# Reading a minibinder's interface with a mycobacterial DUF1876 protein

The starting design is a helical minibinder of 74 residues that lies against strands and loops of its target, a DUF1876 domain-containing protein from Mycobacterium.

Target sequence: MTTIPDNIAPVHAPPDAIEVHDWVPRGEGLAVRVFDGTVREAAGFTIQVGGVQHENGTCRRWVGIEAAGRTVGATMEPESIRQLSAALSAAADEIEARR

Starting design: DRLRRVLERIEGWPELSEEEREDLLREFAEALESASAEEIRRAAKYVASLMGRDGDPSGYWEFRAIIREALRRR

Co-folded model of the target and the binder:
Amino acid sequence: MTTIPDNIAPVHAPPDAIEVHDWVPRGEGLAVRVFDGTVREAAGFTIQVGGVQHENGTCRRWVGIEAAGRTVGATMEPESIRQLSAALSAAADEIEARR
Amino acid sequence: DRLRRVLERIEGWPELSEEEREDLLREFAEALESASAEEIRRAAKYVASLMGRDGDPSGYWEFRAIIREALRRR
């Protein structure tokens, strides 16, 4: 029987995490913990990167968008974020073309 | 106190209707009005520890938006 050291190296925080929360058990899955990544502010919106980390170290990440103390877009995947960005840019272009 | 009572109700978040969730979020925001910054930070850690169990941060993020606004006003 191979003996594992008493202080097994902990699962390292995600490298992009600014804050990591406590591990919580899941029913039939690995425990998970929420982490908060970078925050950006623009035009009255708060753009938060964050996600969950599993006990095996793997992560899932999303973007959340907040305005005036409320979530206005939650758990956005990168593809959705890029679509929103393109739509906003197009709208701005339309307005400027009419100046 | 108000904050503690609201936090106790958060455990049932997945079973709440949309209207019940809105009511709970409103009550949470109200409870934070009289809470110290330290109490607010402790509440944030508690909510994150409860809402992460589904492997999806969306519930936690609803509360975090309220927490961020409350701390901004300090």
């Amino acid at each position: 029987m191979t003996t594992i050291p008493d202080n097994i190296a902990p699962v390292h925080a995600p490298p992009d995490a600014i804050e990591v929360h406590d591990w919580v058990p899941r029913g039939e899955g690995l425990a998970v913990r929420v982490f908060d990544g970078t925050v950006r502010e623009a035009a009255g919106f708060t753009i938060q990167v964050g996600g969950v980390q599993h006990e095996n170290g793997t992560c899932r990440r999303w973007v959340g968008i907040e305005a005036a103390g409320r979530t206005v877009g939650a758990t956005m995947e990168p593809e959705s974020i890029r679509q929103l960005s393109a739509a906003l840019s197009a709208a701005a272009d339309e307005i400027e073309a009419r100046r | 106190d108000r904050l503690r009572r609201v936090l106790e109700r958060i455990e049932g978040w997945p079973e709440l209707s949309e209207e019940e969730r809105e009511d709970l979020l409103r009550e949470f925001a109200e409870a934070l009005e009289s809470a110290s910054a330290e109490e607010i930070r402790r509440a944030a850690k508690y909510v994150a520890s409860l809402m992460g169990r589904d492997g999806d941060p969306s519930g936690y993020w609803e509360f975090r938006a309220i927490i961020r606004e409350a701390l901004r006003r300090r």

Helix 4 supplies most of the contacts, including those of Tyr60, Trp61, Arg64 and Arg68, while helices 2 and 3 reach the target's loops. All structures and effects here are computed rather than measured, with each effect judged by comparing predicted interfaces.

## 1. D54Q and R68T

Problem: Asp54 in helix 3 grazes target Arg26. Arg68 in helix 4 rests against target Thr46, hydrogen-bonds to target Gln48 and pairs with target Glu66. What do D54Q and R68T do?

Solution: The mutant is predicted to bind far worse and has no reliable pose. Short, neutral threonine probably cannot replace arginine's contacts, though D54Q may contribute.

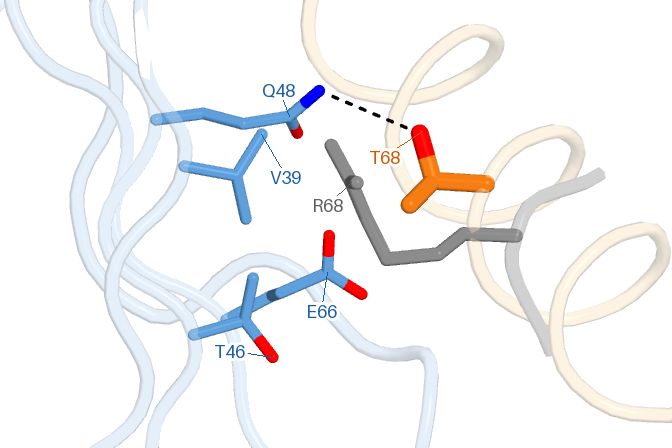
R68T, with the old side chain gray, the new one orange, and target Val39, Thr46, Gln48 and Glu66 blue. Dashes in these pictures mark polar contacts in a single prediction; only those that persist from model to model count as bonds in the text.

## 2. E11L and R64F

Problem: Glu11 in helix 1 has no steady target contact, while Arg64 forms salt bridges with target Asp36 and Glu66 and lies against target Gln48. How do E11L and R64F fare?

Solution: The modelled interaction gets much weaker, and the binder's placement is uncertain. Removing a positive charge between two carboxylates is the likelier cause.

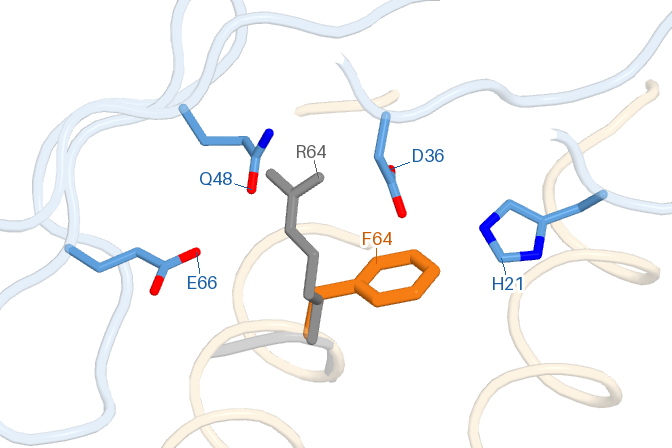
R64F, laid onto the earlier pose, with target His21, Asp36, Gln48 and Glu66.

## 3. R53I and E62T

Problem: Arg53 in helix 3 brushes target Val24, Pro25, Arg26 and Val32, and Glu62 in helix 4 brushes target Thr71. What follows from R53I and E62T?

Solution: Predicted binding is far worse, with no dependable pose. Such light contacts do not explain the loss.

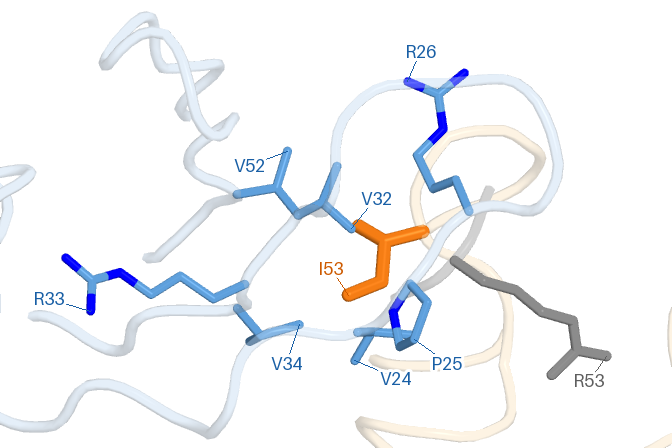
R53I with target residues including Val24, Pro25, Arg26 and Val32.

## 4. Y60V and R64K

Problem: Tyr60 hydrogen-bonds to target His21 and Asp36 and covers target Val34, while Arg64 bridges target Asp36 and Glu66. What happens with Y60V and R64K?

Solution: The modelled interaction gets far weaker, leaving the pose unresolved. Valine lacks tyrosine's ring and hydroxyl, and lysine keeps the charge without arginine's forked tip. Either could be responsible.

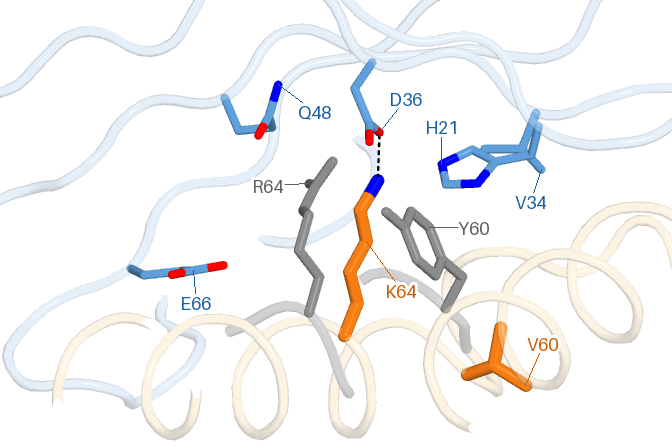
Y60V and R64K with target His21, Val34, Asp36, Gln48 and Glu66.

## 5. I66Y

Problem: Ile66 in helix 4 only skims target Gly69. What does I66Y do?

Solution: This mutant is predicted to bind worse. It cannot be placed confidently, but the larger ring may fit poorly beside the target loop.

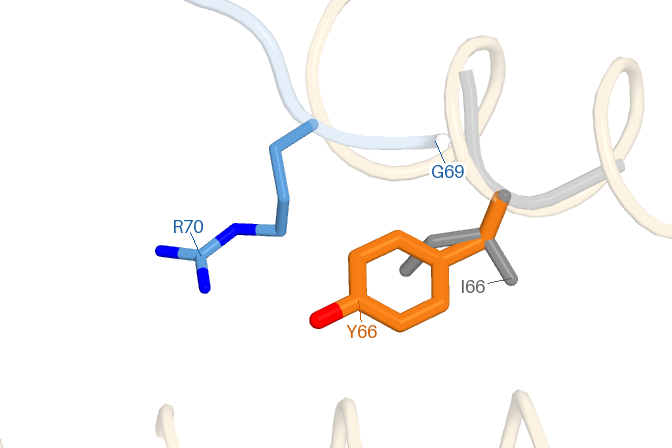
I66Y with target Gly69 and Arg70.

## 6. A48Y

Problem: Ala48 in helix 3 sits against target His21. How does A48Y fare?

Solution: The modelled interaction gets much weaker. No trustworthy pose emerges; plausibly, a space that suits a methyl group cannot take tyrosine without rearranging.

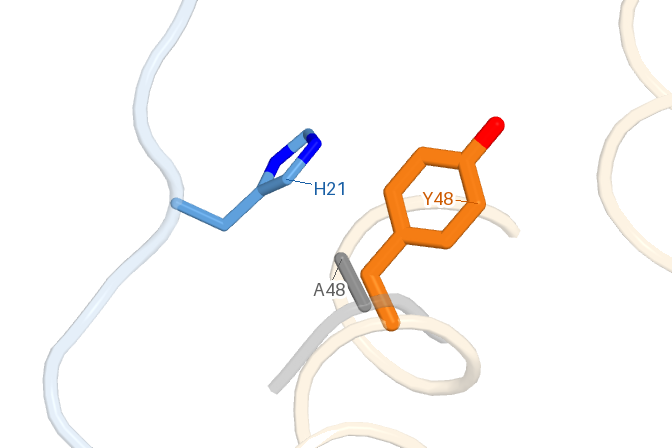
A48Y with target His21.

## 7. D54W

Problem: Asp54 makes only glancing contact with target Arg26. What is the effect of D54W?

Solution: Predicted binding is worse, so the starting design remains the running best. Trp54 still only grazes target Arg26, while binder Trp61 loses contact with target Val63 and Gly64. The added bulk may disturb packing elsewhere.

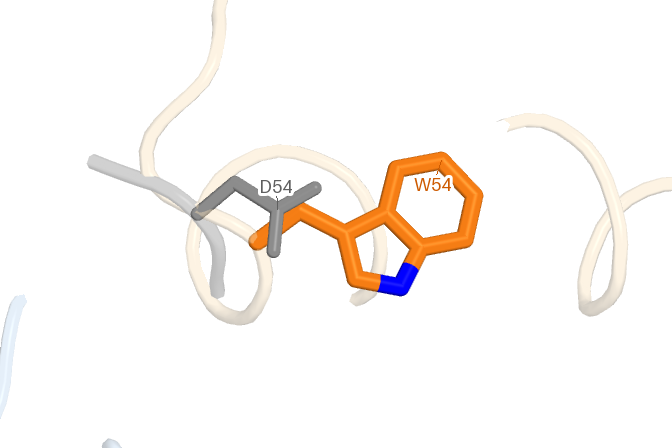
D54W, with no target residue close enough to be drawn.

## 8. A44L and P57Y

Problem: Ala44 in helix 3 has no steady target contact, and Pro57 in helix 4 leans on target Trp62. What do A44L and P57Y do?

Solution: The mutant is predicted to bind better and becomes the running best. Leu44 reaches target His21, Tyr57 spans target Val34, Val52 and Trp62, and binder Tyr60 gains packing against target Asp36. Fuller coverage of nonpolar surface probably helps, though neither mutation is tested alone.

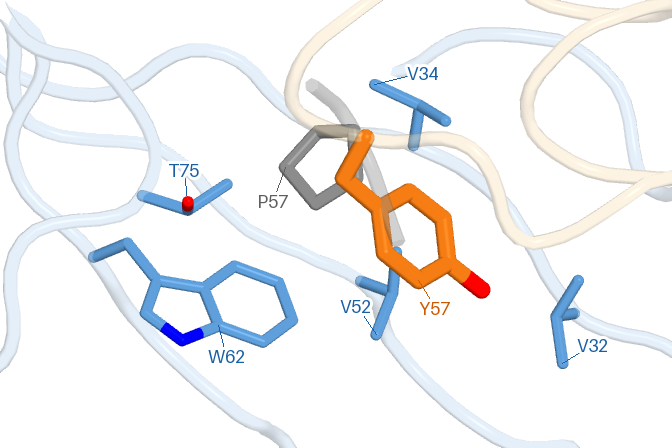
P57Y with target Val32, Val34, Val52, Trp62 and Thr75.

## 9. R53V and A65K

Problem: Arg53 skims target Val24, Pro25 and Arg26, and Ala65 in helix 4 nestles against target Glu66 and Arg70. What follows from R53V and A65K?

Solution: The modelled interaction gets far weaker, without a reliable pose. Lysine may be crowded or repelled by target Arg70, and branched valine may unsettle helix 3.

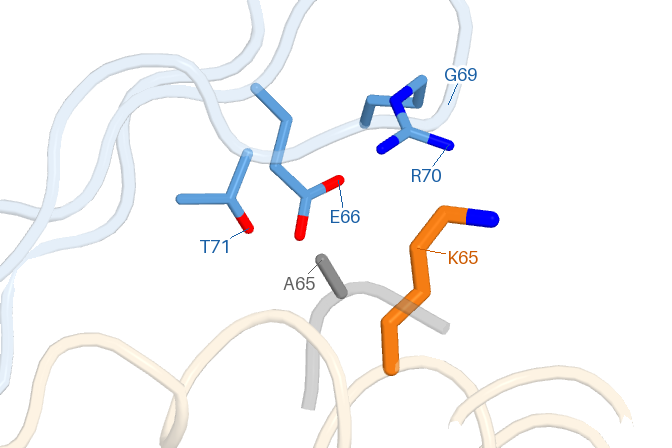
A65K with target Glu66, Gly69, Arg70 and Thr71.

## 10. S58N and W61F

Problem: In helix 4, Ser58 grazes target Ala74 and Thr75. Trp61 lies on target Gly50, Trp62, Val63, Gly64, Ala74 and Thr75, with a backbone hydrogen bond to target Thr71. How do S58N and W61F fare?

Solution: The modelled interaction gets stronger, and both mutations join the running best. Asn58 hydrogen-bonds to target Thr75, and Phe61 keeps tryptophan's contacts. Binder Arg68 gains packing against target Val39, while Arg64 loses it with target Gln48. The new bond may help, and a smaller ring seems sufficient over the glycines, but the effects cannot be separated.

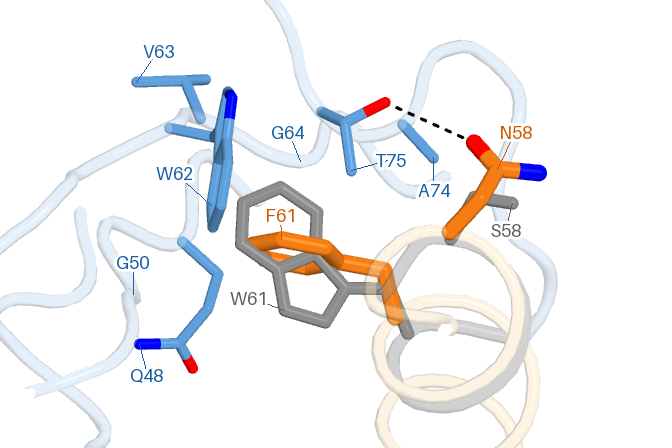
S58N and W61F with target Gln48, Gly50, Trp62, Val63, Gly64, Ala74 and Thr75.

## 11. G55A and R64H

Problem: Gly55, in a binder loop, brushes target Arg26, and Arg64 now pairs with target Asp36 alone. What happens with G55A and R64H?

Solution: The mutant is predicted to bind far worse. Ala55 still brushes target Arg26, His64 offers target Asp36 only a hydrogen bond, and binder Tyr60 loses its hydrogen bonds and its contact with target Val34. New contacts elsewhere apparently cannot offset this disrupted network.

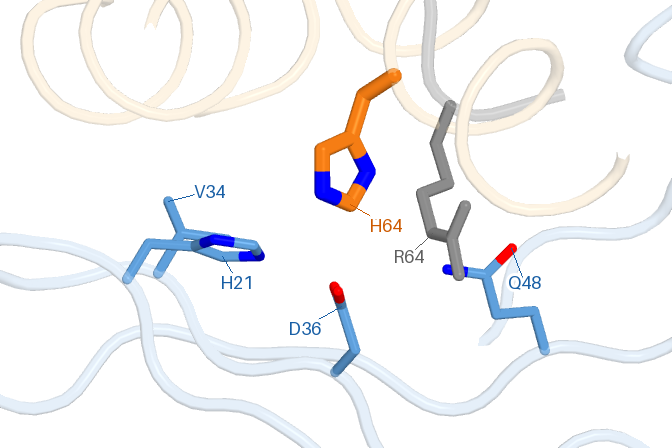
R64H with target His21, Val34, Asp36 and Gln48.

## 12. S49D and A65L

Problem: Ser49 in helix 3 lightly touches target Asp22 and Val24, and Ala65 sits against target Glu66 and Arg70. What do S49D and A65L do?

Solution: The modelled interaction gets much weaker. Asp49 meets target Val24 but puts a negative charge near target Asp22. Leu65 loses target Arg70, and binder Arg68 loses its packing with target Thr46 and its salt bridge to target Glu66. Repulsion and crowding may outweigh gains such as binder Lys45 pairing with target Asp22.

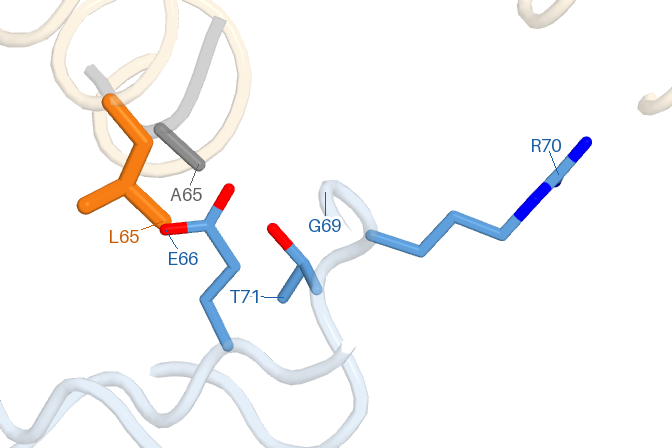
A65L with target Glu66, Gly69, Arg70 and Thr71.

## 13. R53Q and R64E

Problem: Arg53 now rests on target Val24, and Arg64 pairs with target Asp36. What follows from R53Q and R64E?

Solution: Predicted binding is far worse, and the pose is uncertain. Glutamate probably repels target Asp36, although losing Arg53 may also matter.

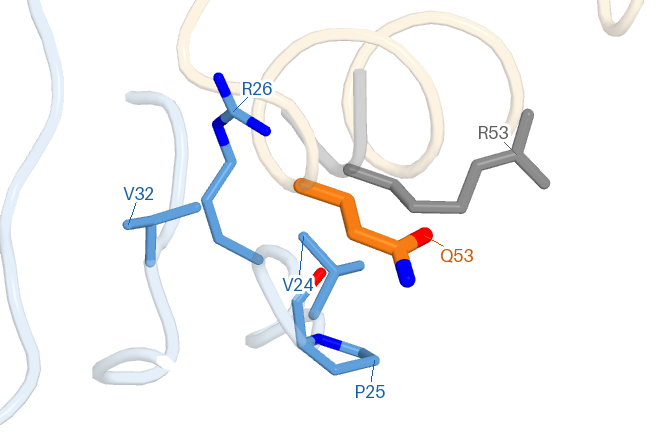
R53Q, laid onto the earlier pose, with target Val24, Pro25, Arg26 and Val32.

## 14. R53H and E62P

Problem: Arg53 lies against target Val24, while Glu62 skims target Arg70 and Thr71. How do R53H and E62P fare?

Solution: The modelled interaction gets far weaker. Both new residues only graze the target, and binder Ala65 loses target Arg70, though Phe61 gains target Gln48. Proline may distort helix 4, and histidine may lack arginine's reach.

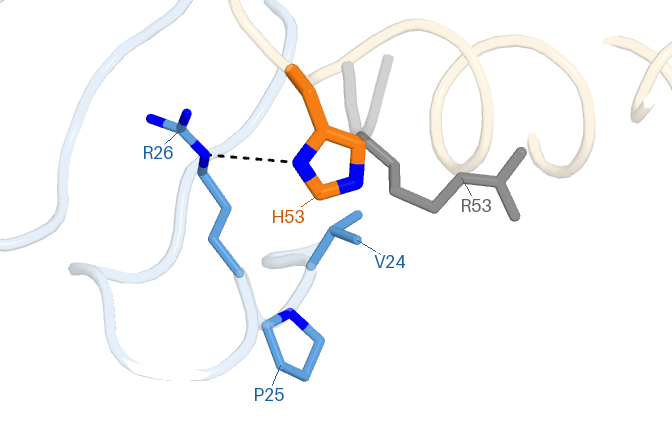
R53H, with the old binder laid onto the new pose, beside target Val24, Pro25 and Arg26.

## 15. E62Q

Problem: Glu62 has only faint contact with target Arg70 and Thr71. What does E62Q do?

Solution: The mutant is predicted to bind better and becomes the running best. Gln62 settles against target Thr71, and Phe61 reaches target Gln48. Asn58 gains packing with target Ala74 and moves its hydrogen bond to the backbone of target Thr75. A neutral amide is probably easier to bury against this loop than a carboxylate.

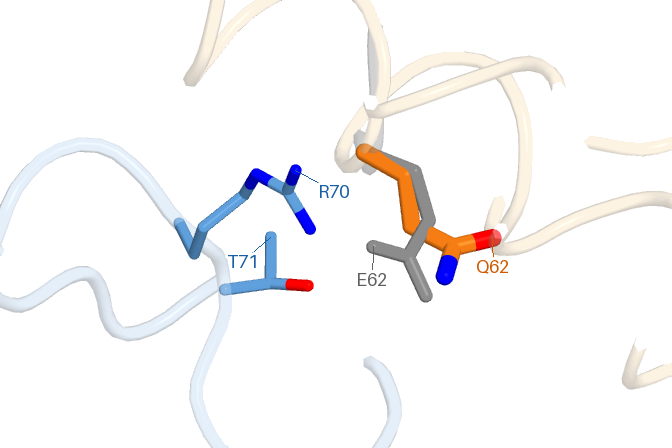
E62Q with target Arg70 and Thr71.

## 16. E22F

Problem: Glu22 in helix 2 forms a salt bridge with target Arg70. What is the effect of E22F?

Solution: Predicted binding is about the same, and the running best keeps Glu22. Phe22 scarcely reaches target Arg70, suggesting that the salt bridge contributes little.

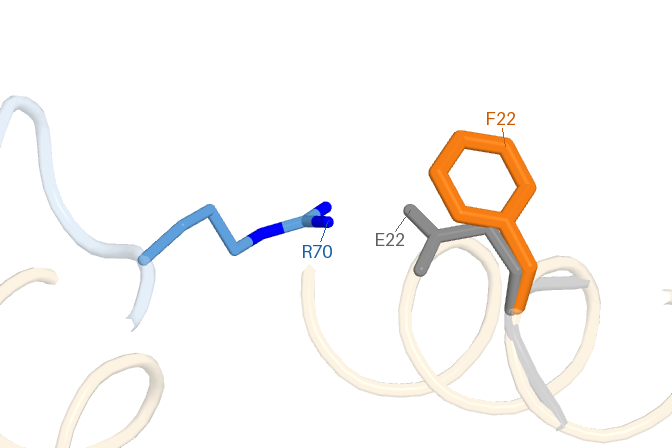
E22F with target Arg70.

## 17. A48Y and D54Y

Problem: Ala48 rests on target His21, and Asp54 grazes target Arg26. What happens with A48Y and D54Y?

Solution: The modelled interaction gets much weaker. Tyr48 contacts target His21, Val34 and Asp36, hydrogen-bonding to the last, while Tyr54 has no steady partner. Despite other gains, binder Leu44, Tyr57 and Asn58 lose packing with target His21, Val34 and Thr75, respectively. Tyr48 may displace its neighbours, consistent with mutant 6.

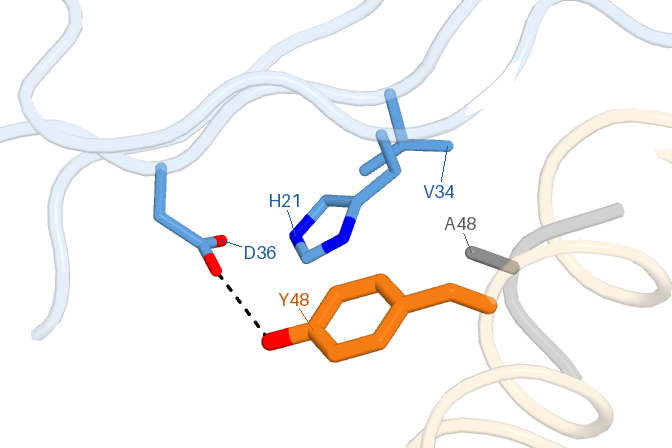
A48Y with target His21, Val34 and Asp36.

## What this target wants

The overall best is mutant 15, which carries A44L, P57Y, S58N, W61F and E62Q. It is predicted to bind far better than the starting design, with a confidently modelled interface.

Final design: DRLRRVLERIEGWPELSEEEREDLLREFAEALESASAEEIRRALKYVASLMGRDGDYNGYFQFRAIIREALRRR

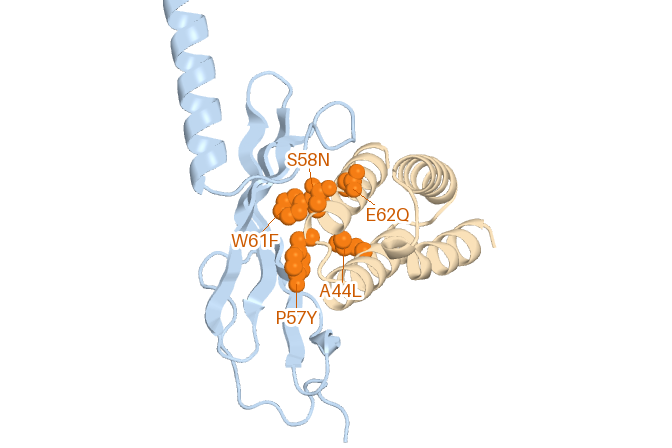
The final complex, with the target pale blue, the binder pale orange and side chains that differ from the start as orange spheres.

The predictions favor an interface carried by helix 4, with aromatic rings at binder positions 57, 60 and 61 covering the target's strands. Tyr60 also supplies hydrogen bonds, and arginines at 64 and 68 pair with target Asp36 and Glu66. Neutral amides at 58 and 62 suit the target loop bearing Thr71 and Thr75. Leucine at 44 reaches target His21, while alanine suits the close contacts at 48 and 65.

They disfavor bulk at binder positions 48, 54 and 66. On the less direct evidence of paired mutations, they also argue against enlarging Ala65, putting an acid at 49 or proline at 62, and replacing Arg53, Tyr60, Arg64 or Arg68.